A nanobody against a VOC family protein

The surface covered by this nanobody was built around one face of a helix, where small and aromatic side chains lay beside an aspartate, a glutamine and a histidine. Acidic residues from neighbouring loops, a strand and another helix bordered the patch. The target was a VOC family protein from an Anaerolineae bacterium, and its sequence may represent just one domain.

Target: MALNMRIHRTNTILYCRNWSDTVAFYQHYFDFTVTYETDWFVEFRLSHDTYLSIANASHTTIESVEGQGITLSWQVADVHEARTQLQQEGLEVSKLQKKWGALLFYLHDPEGHRIELWQPLSA

Starting nanobody: EVQLVESGGGQVETGGSLRLSCQASGSYSDVLFMAWFRQRPGKEREFVATIRRSNGRATYGSSVKGRFTISRDNAKSTVYLQMNSLKPEDTAVYYCYAFLKTSRSWGQGTQVTVSS

Everything said here about structure and binding comes from computed models, with nothing measured. Residues are numbered sequentially along each chain, without an antibody numbering scheme.

At the start, the binder's F33, F37, F47 and T50 lay along the target's helix, while its Y97 and R104 met the target's D21. The binder's R52 reached the target's E89, and its framework residue E44 touched the target's D39 and H59. Every change below was made in the nanobody, and each variant was compared with its parent, the best design up to that point.

We begin in CDR2 with T59E, which weakened predicted binding. The threonine had only grazed the target's Q27, H28 and D31, and with glutamate the complex could not be modelled reliably. A negative charge close to D31 may have been repelled. The parent stayed as it was.

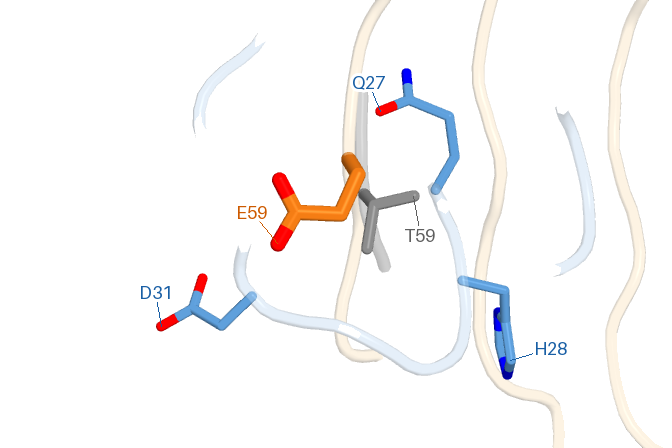
T59E beside the target's Q27, H28 and D31, with the old side chain in gray, the new one in orange and target residues in blue. Each close-up shows one of several predicted models, with close polar atoms joined by dashes; the discussion ignores those that don't recur across predictions.

With M34F+R53L, predicted binding became much stronger. Neither position, in CDR1 and CDR2 respectively, made steady contact with the target before or after. Elsewhere, the binder's Y97 gained contact with the target's A24, and its E46 no longer sat close to the like charge of the target's E37. The effect may have been indirect, through the nanobody's shape or seating, and cannot be assigned to either change alone. Both were carried into the new parent.

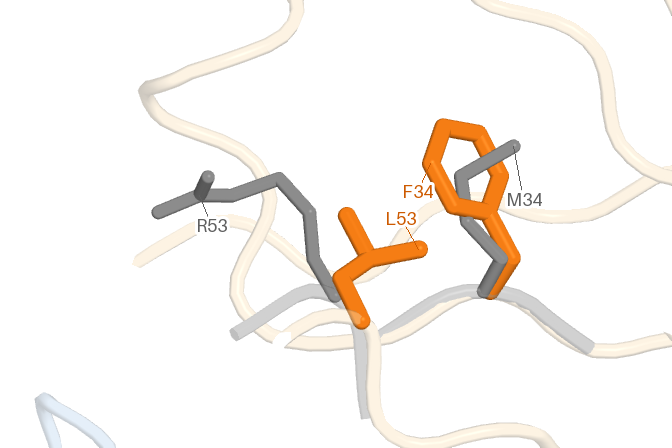
M34F+R53L, with no target residue near enough to be drawn.

R104F, in CDR3, gave much weaker predicted binding. The arginine had rested against the target's D21 and formed a salt bridge with it, whereas the variant had no dependable placement. Phenylalanine offers bulk but no charge to pair with a carboxylate, which probably explains the loss. Arginine was retained.

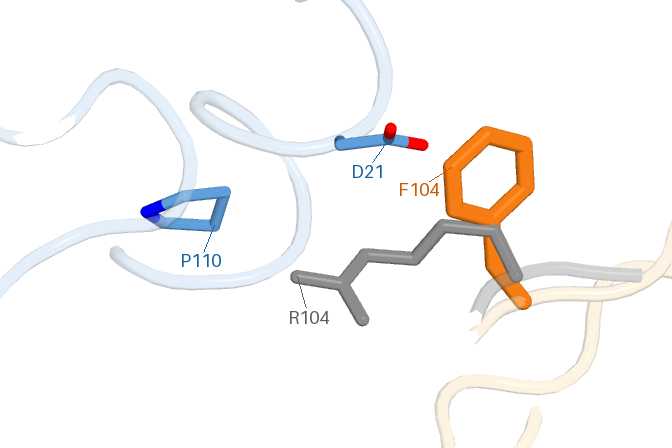
R104F with the target's D21 and P110.

Predicted binding was weaker for S54A. This CDR2 serine had just brushed the target's E89, and alanine made no lasting contact. A hydroxyl may be useful near that carboxylate, although so faint a contact offers only a tentative explanation. The serine stayed.

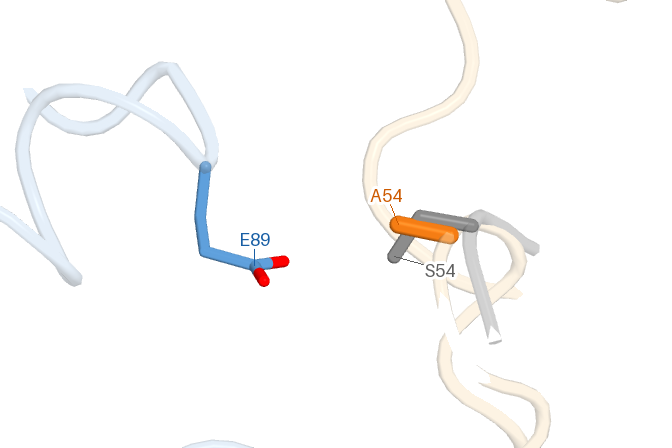
S54A near the target's E89.

Back in CDR3, Y97M weakened predicted binding sharply. Tyrosine had hydrogen-bonded to the target's D21 and leaned against both D21 and A24, while methionine hardly reached D21. The binder's R57 found new partners in the target's H28 backbone and E89, but its E46, R52 and S62 all lost contacts. Removing the ring and hydroxyl seems to have unsettled the wider interface, and the change was dropped.

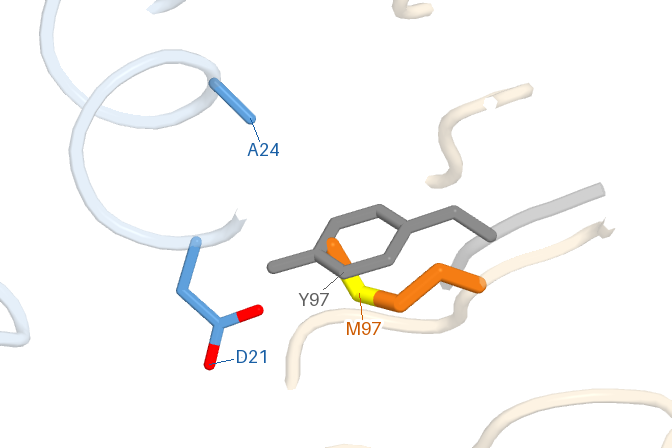
Y97M with the target's D21 and A24.

The pair L32I+S54D also left predicted binding far weaker. In the parent, L32 of CDR1 lay against the target's G90, with S54 at the edge of the target's E89. The variant's binding geometry was uncertain. Isoleucine branches closer to the backbone and might fit poorly, and aspartate might repel E89, but these possibilities could not be separated. Neither change was kept.

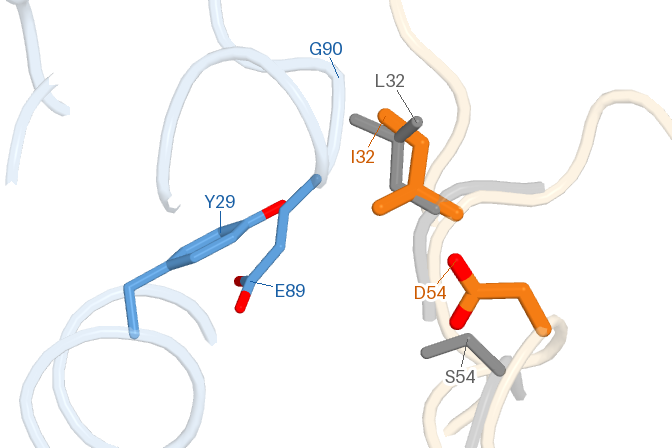
L32I+S54D with the target's Y29, E89 and G90.

For V31I+L100T, predicted binding was essentially unchanged. These CDR1 and CDR3 positions had no persistent target contact with either the old or the new side chains, which fits their tolerance of this pair. The parent remained in place.

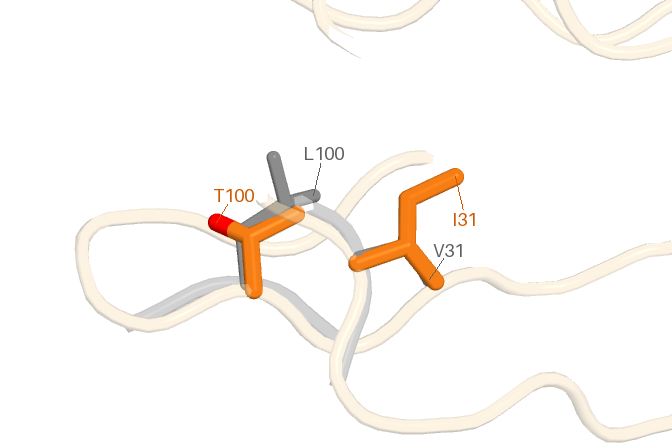
V31I+L100T, with no target residue within drawing range.

L32N produced a large drop in predicted binding. Asparagine still touched the target's G90 and added hydrogen bonds to its Y29 and the backbone of E89. The binder's R57 and F99 gained contacts as well. However, its T50 lost both its hydrogen bond and its packing with the target's H28, and its Y97 left the target's A24. The new bonds apparently did not make up for a poorer seat on the helix, a reminder to look beyond the changed residue. Leucine stayed.

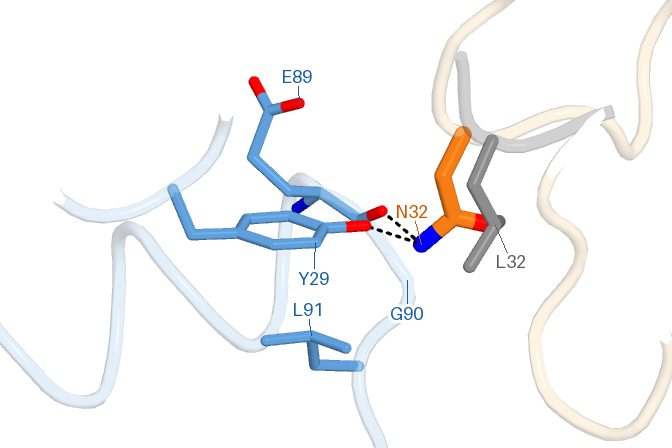
L32N among the target's Y29, E89, G90 and L91.

When K101S was made in CDR3, predicted binding weakened. Lysine and serine each made only glancing contact with the target's G90, so the contacts do not explain the difference. The lysine was kept.

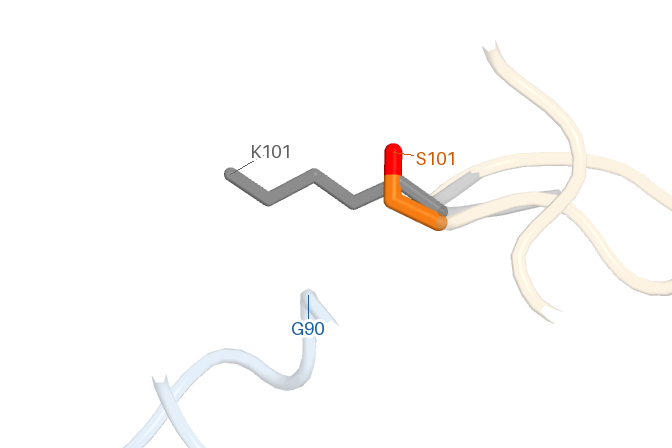
K101S near the target's G90.

Predicted binding fell a long way with L32W. Leucine's contact with the target's G90 gave way to a complex that could not be placed with confidence. Tryptophan may simply have been too large. Together with the asparagine result, this suggested that both size and nonpolar character mattered here, and the parent was unchanged.

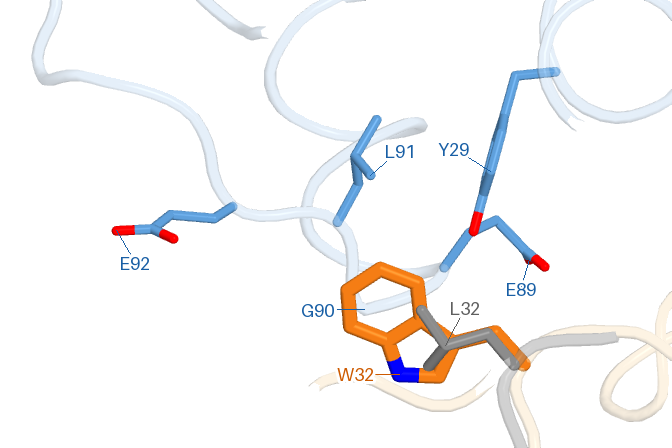
L32W overlaid on the parent's pose, with the target's Y29, E89, G90 and L91.

T50M, in CDR2, made predicted binding much weaker. Threonine had sat against the target's H28 and hydrogen-bonded to it, and no reliable arrangement emerged with methionine. The longer side chain lacks a hydroxyl and may also have crowded the helix. It was not carried forward.

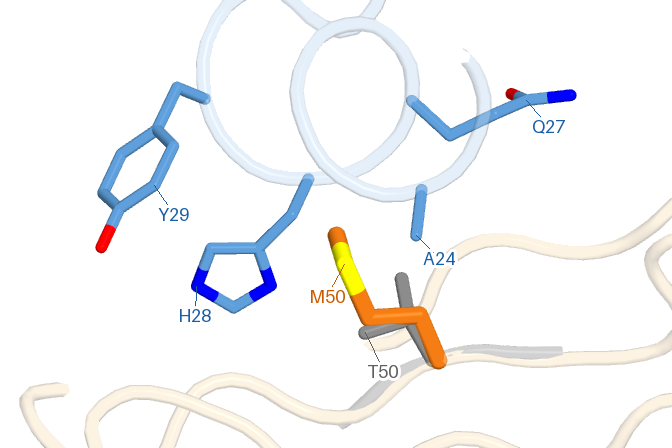
T50M overlaid on the parent's pose, with the target's A24, Q27, H28 and Y29.

Returning to position 59, T59R strengthened predicted binding. Where threonine had merely skimmed the target's Q27 and D31, arginine hydrogen-bonded to the Q27 backbone and formed a salt bridge with D31. Its reach and positive charge appear to suit this spot, consistent with the earlier loss from glutamate. This variant became the parent.

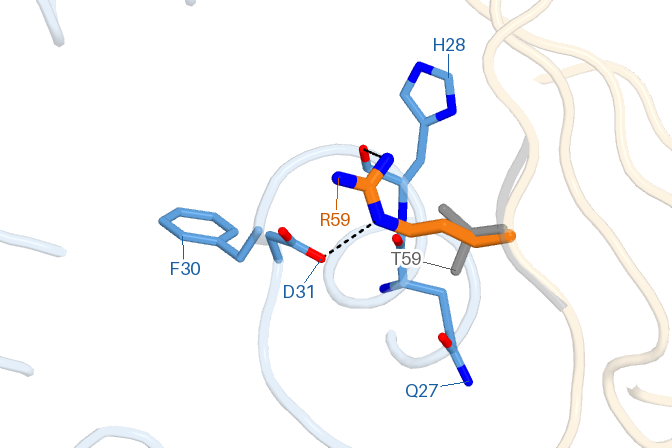
T59R with the target's Q27, H28, F30 and D31.

L32K+Y97S was predicted to bind far more weakly. It replaced both the leucine against the target's G90 and the tyrosine at the target's D21 and A24, and the resulting complex was poorly defined. Other single changes at each position had already been costly, so either could have been responsible. Both were discarded.

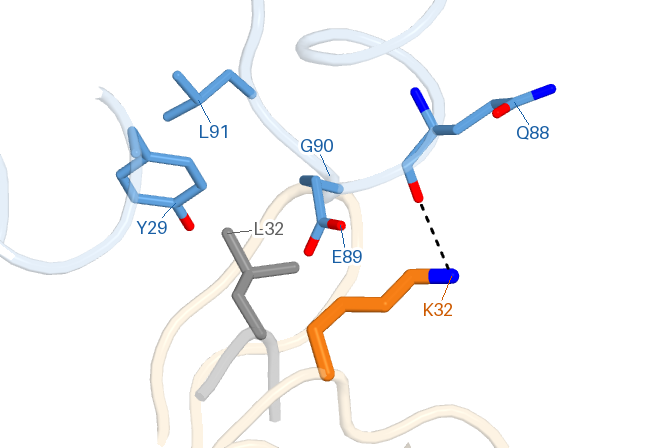
L32K with the target's Y29, Q88, E89, G90 and L91.

With Y97N, predicted binding again weakened greatly, and the model gave no trustworthy orientation. Asparagine can donate a hydrogen bond, but it is probably too short to reach the target's D21 while covering A24 as tyrosine did. Methionine had offered length without a hydroxyl, so the site seemed to need reach, a packing surface and a donor together. Tyrosine remained.

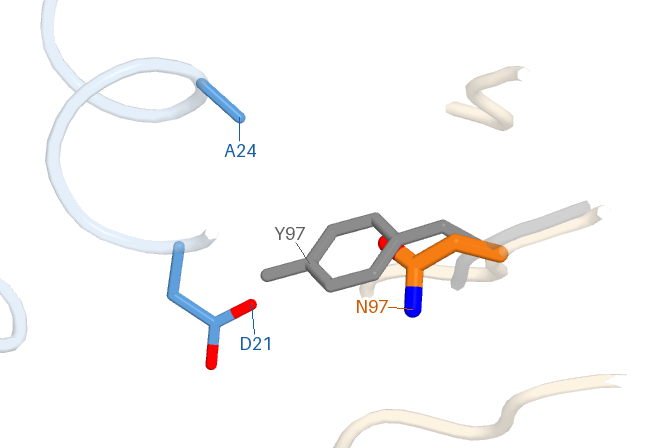
Y97N with the target's D21 and A24.

R57Y, in CDR2, led to stronger predicted binding. The arginine had formed a salt bridge with the target's D31, which tyrosine only lightly touched. Meanwhile, the binder's R52 gained a hydrogen bond to the target's H28 backbone, and its S54 gained one to the target's E89. With R59 already paired to D31, R57 may have been dispensable, and replacing it may have let the loop settle more closely. The change passed into the new parent.

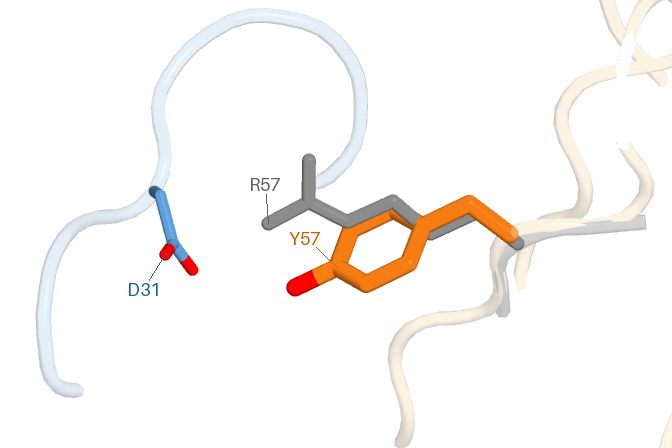
R57Y beside the target's D31.

Predicted binding was weaker with R52H+R59H. At the binder's position 52, histidine preserved the contacts with the target's H28 and E89, but the salt bridge to E89 became a hydrogen bond. At position 59, it touched the target's Q27 and H28, exchanged a backbone hydrogen bond to Q27 for one to H28, and lost the D31 salt bridge. Histidine is shorter and mostly uncharged at neutral pH, so lost charge pairing is a likely cause, though each position's share is unknown. Both arginines stayed.

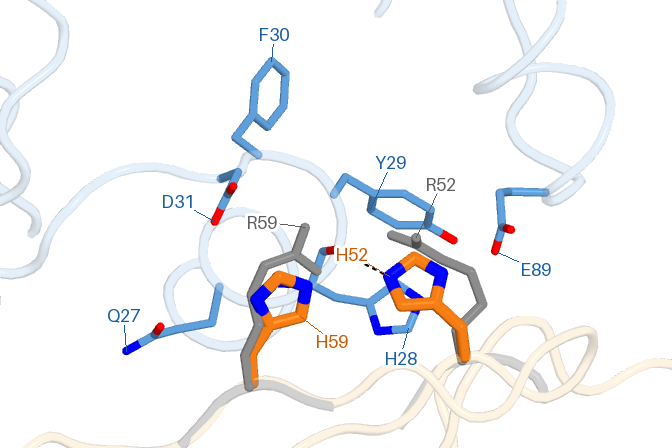
R52H+R59H with the target's Q27, H28, D31 and E89.

K101S, tested on this newer parent, once more weakened predicted binding. Lysine's faint contact with the target's G90 disappeared with serine. That alone is a thin explanation, and the positive charge may have helped at a distance near this acidic surface. Lysine was again retained.

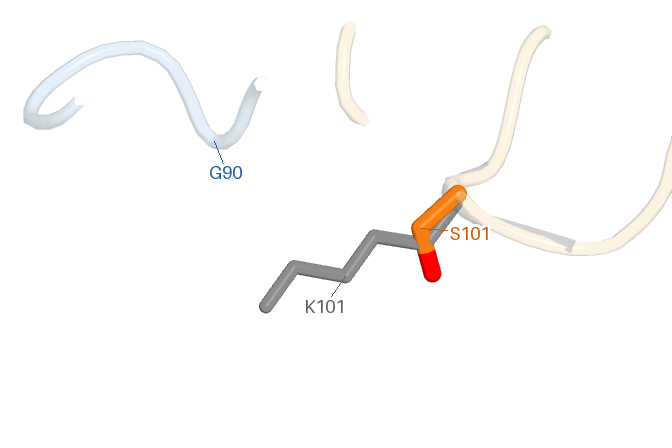
K101S and the target's G90.

F33Y+T50L brought much weaker predicted binding. In the parent, F33 of CDR1 nestled against the target's A24, H28 and Y29, and T50 hydrogen-bonded to H28. The variant could not be confidently positioned. Leucine removed a hydroxyl, as methionine had, while tyrosine added one at a closely packed site. F33Y was never tested alone, so its own effect remained open. Neither change was adopted.

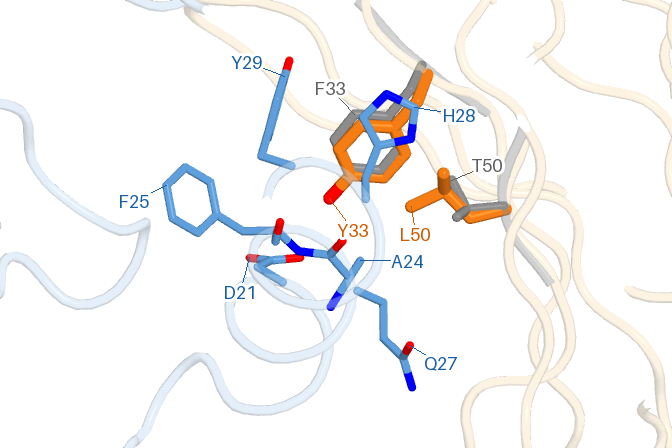
F33Y+T50L overlaid on the parent's pose, with the target's A24, Q27, H28 and Y29.

T50P weakened predicted binding by a wide margin and left the complex without a well-supported geometry. Proline cannot supply threonine's side-chain hydrogen bond to the target's H28, and it may also distort the backbone. Every replacement tried here lacked the hydroxyl, which points to that bond, although shape could matter too. Threonine stayed.

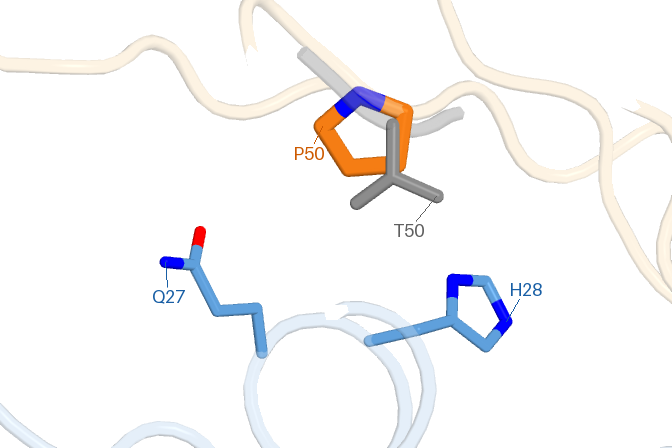
T50P with the target's Q27 and H28.

The best design overall was therefore M34F+R53L+R57Y+T59R. Its predicted binding was much stronger than that of the starting nanobody, and its interface was modelled with confidence.

Final nanobody: EVQLVESGGGQVETGGSLRLSCQASGSYSDVLFFAWFRQRPGKEREFVATIRLSNGYARYGSSVKGRFTISRDNAKSTVYLQMNSLKPEDTAVYYCYAFLKTSRSWGQGTQVTVSS

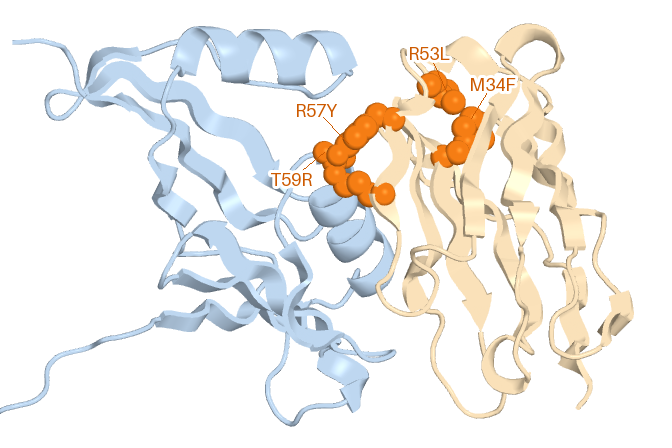
The final complex, with the target in pale blue, the nanobody in pale orange and side chains that differ from the start as orange spheres.

So what did this target want from a binder? The predictions favored a close fit along its helix, with a small hydroxyl-bearing threonine at binder position 50 against the target's H28, and tyrosine at 97 spanning the target's D21 and A24. The binder's F33, F37, F47, F99 and W106 supplied aromatic packing, and its E44 and S62 added framework hydrogen bonds, though none of these was tested individually. Against the target's G90, the medium-sized, nonpolar leucine was preferred at binder position 32.

Around that core, the predictions favored long, positive side chains facing the acidic residues: the binder's R104 at the target's D21, R52 at E89 and R59 at D31. They also favored the binder's S54 near the target's E89, along with K101, Y57 and the F34 and L53 pair, whose benefits seemed indirect. They argued against negative charge near the target's D31, against nonpolar replacements for the binder's T50, Y97 or R104, against shortening Y97, and against a polar or oversized residue at position 32, even one that made new hydrogen bonds.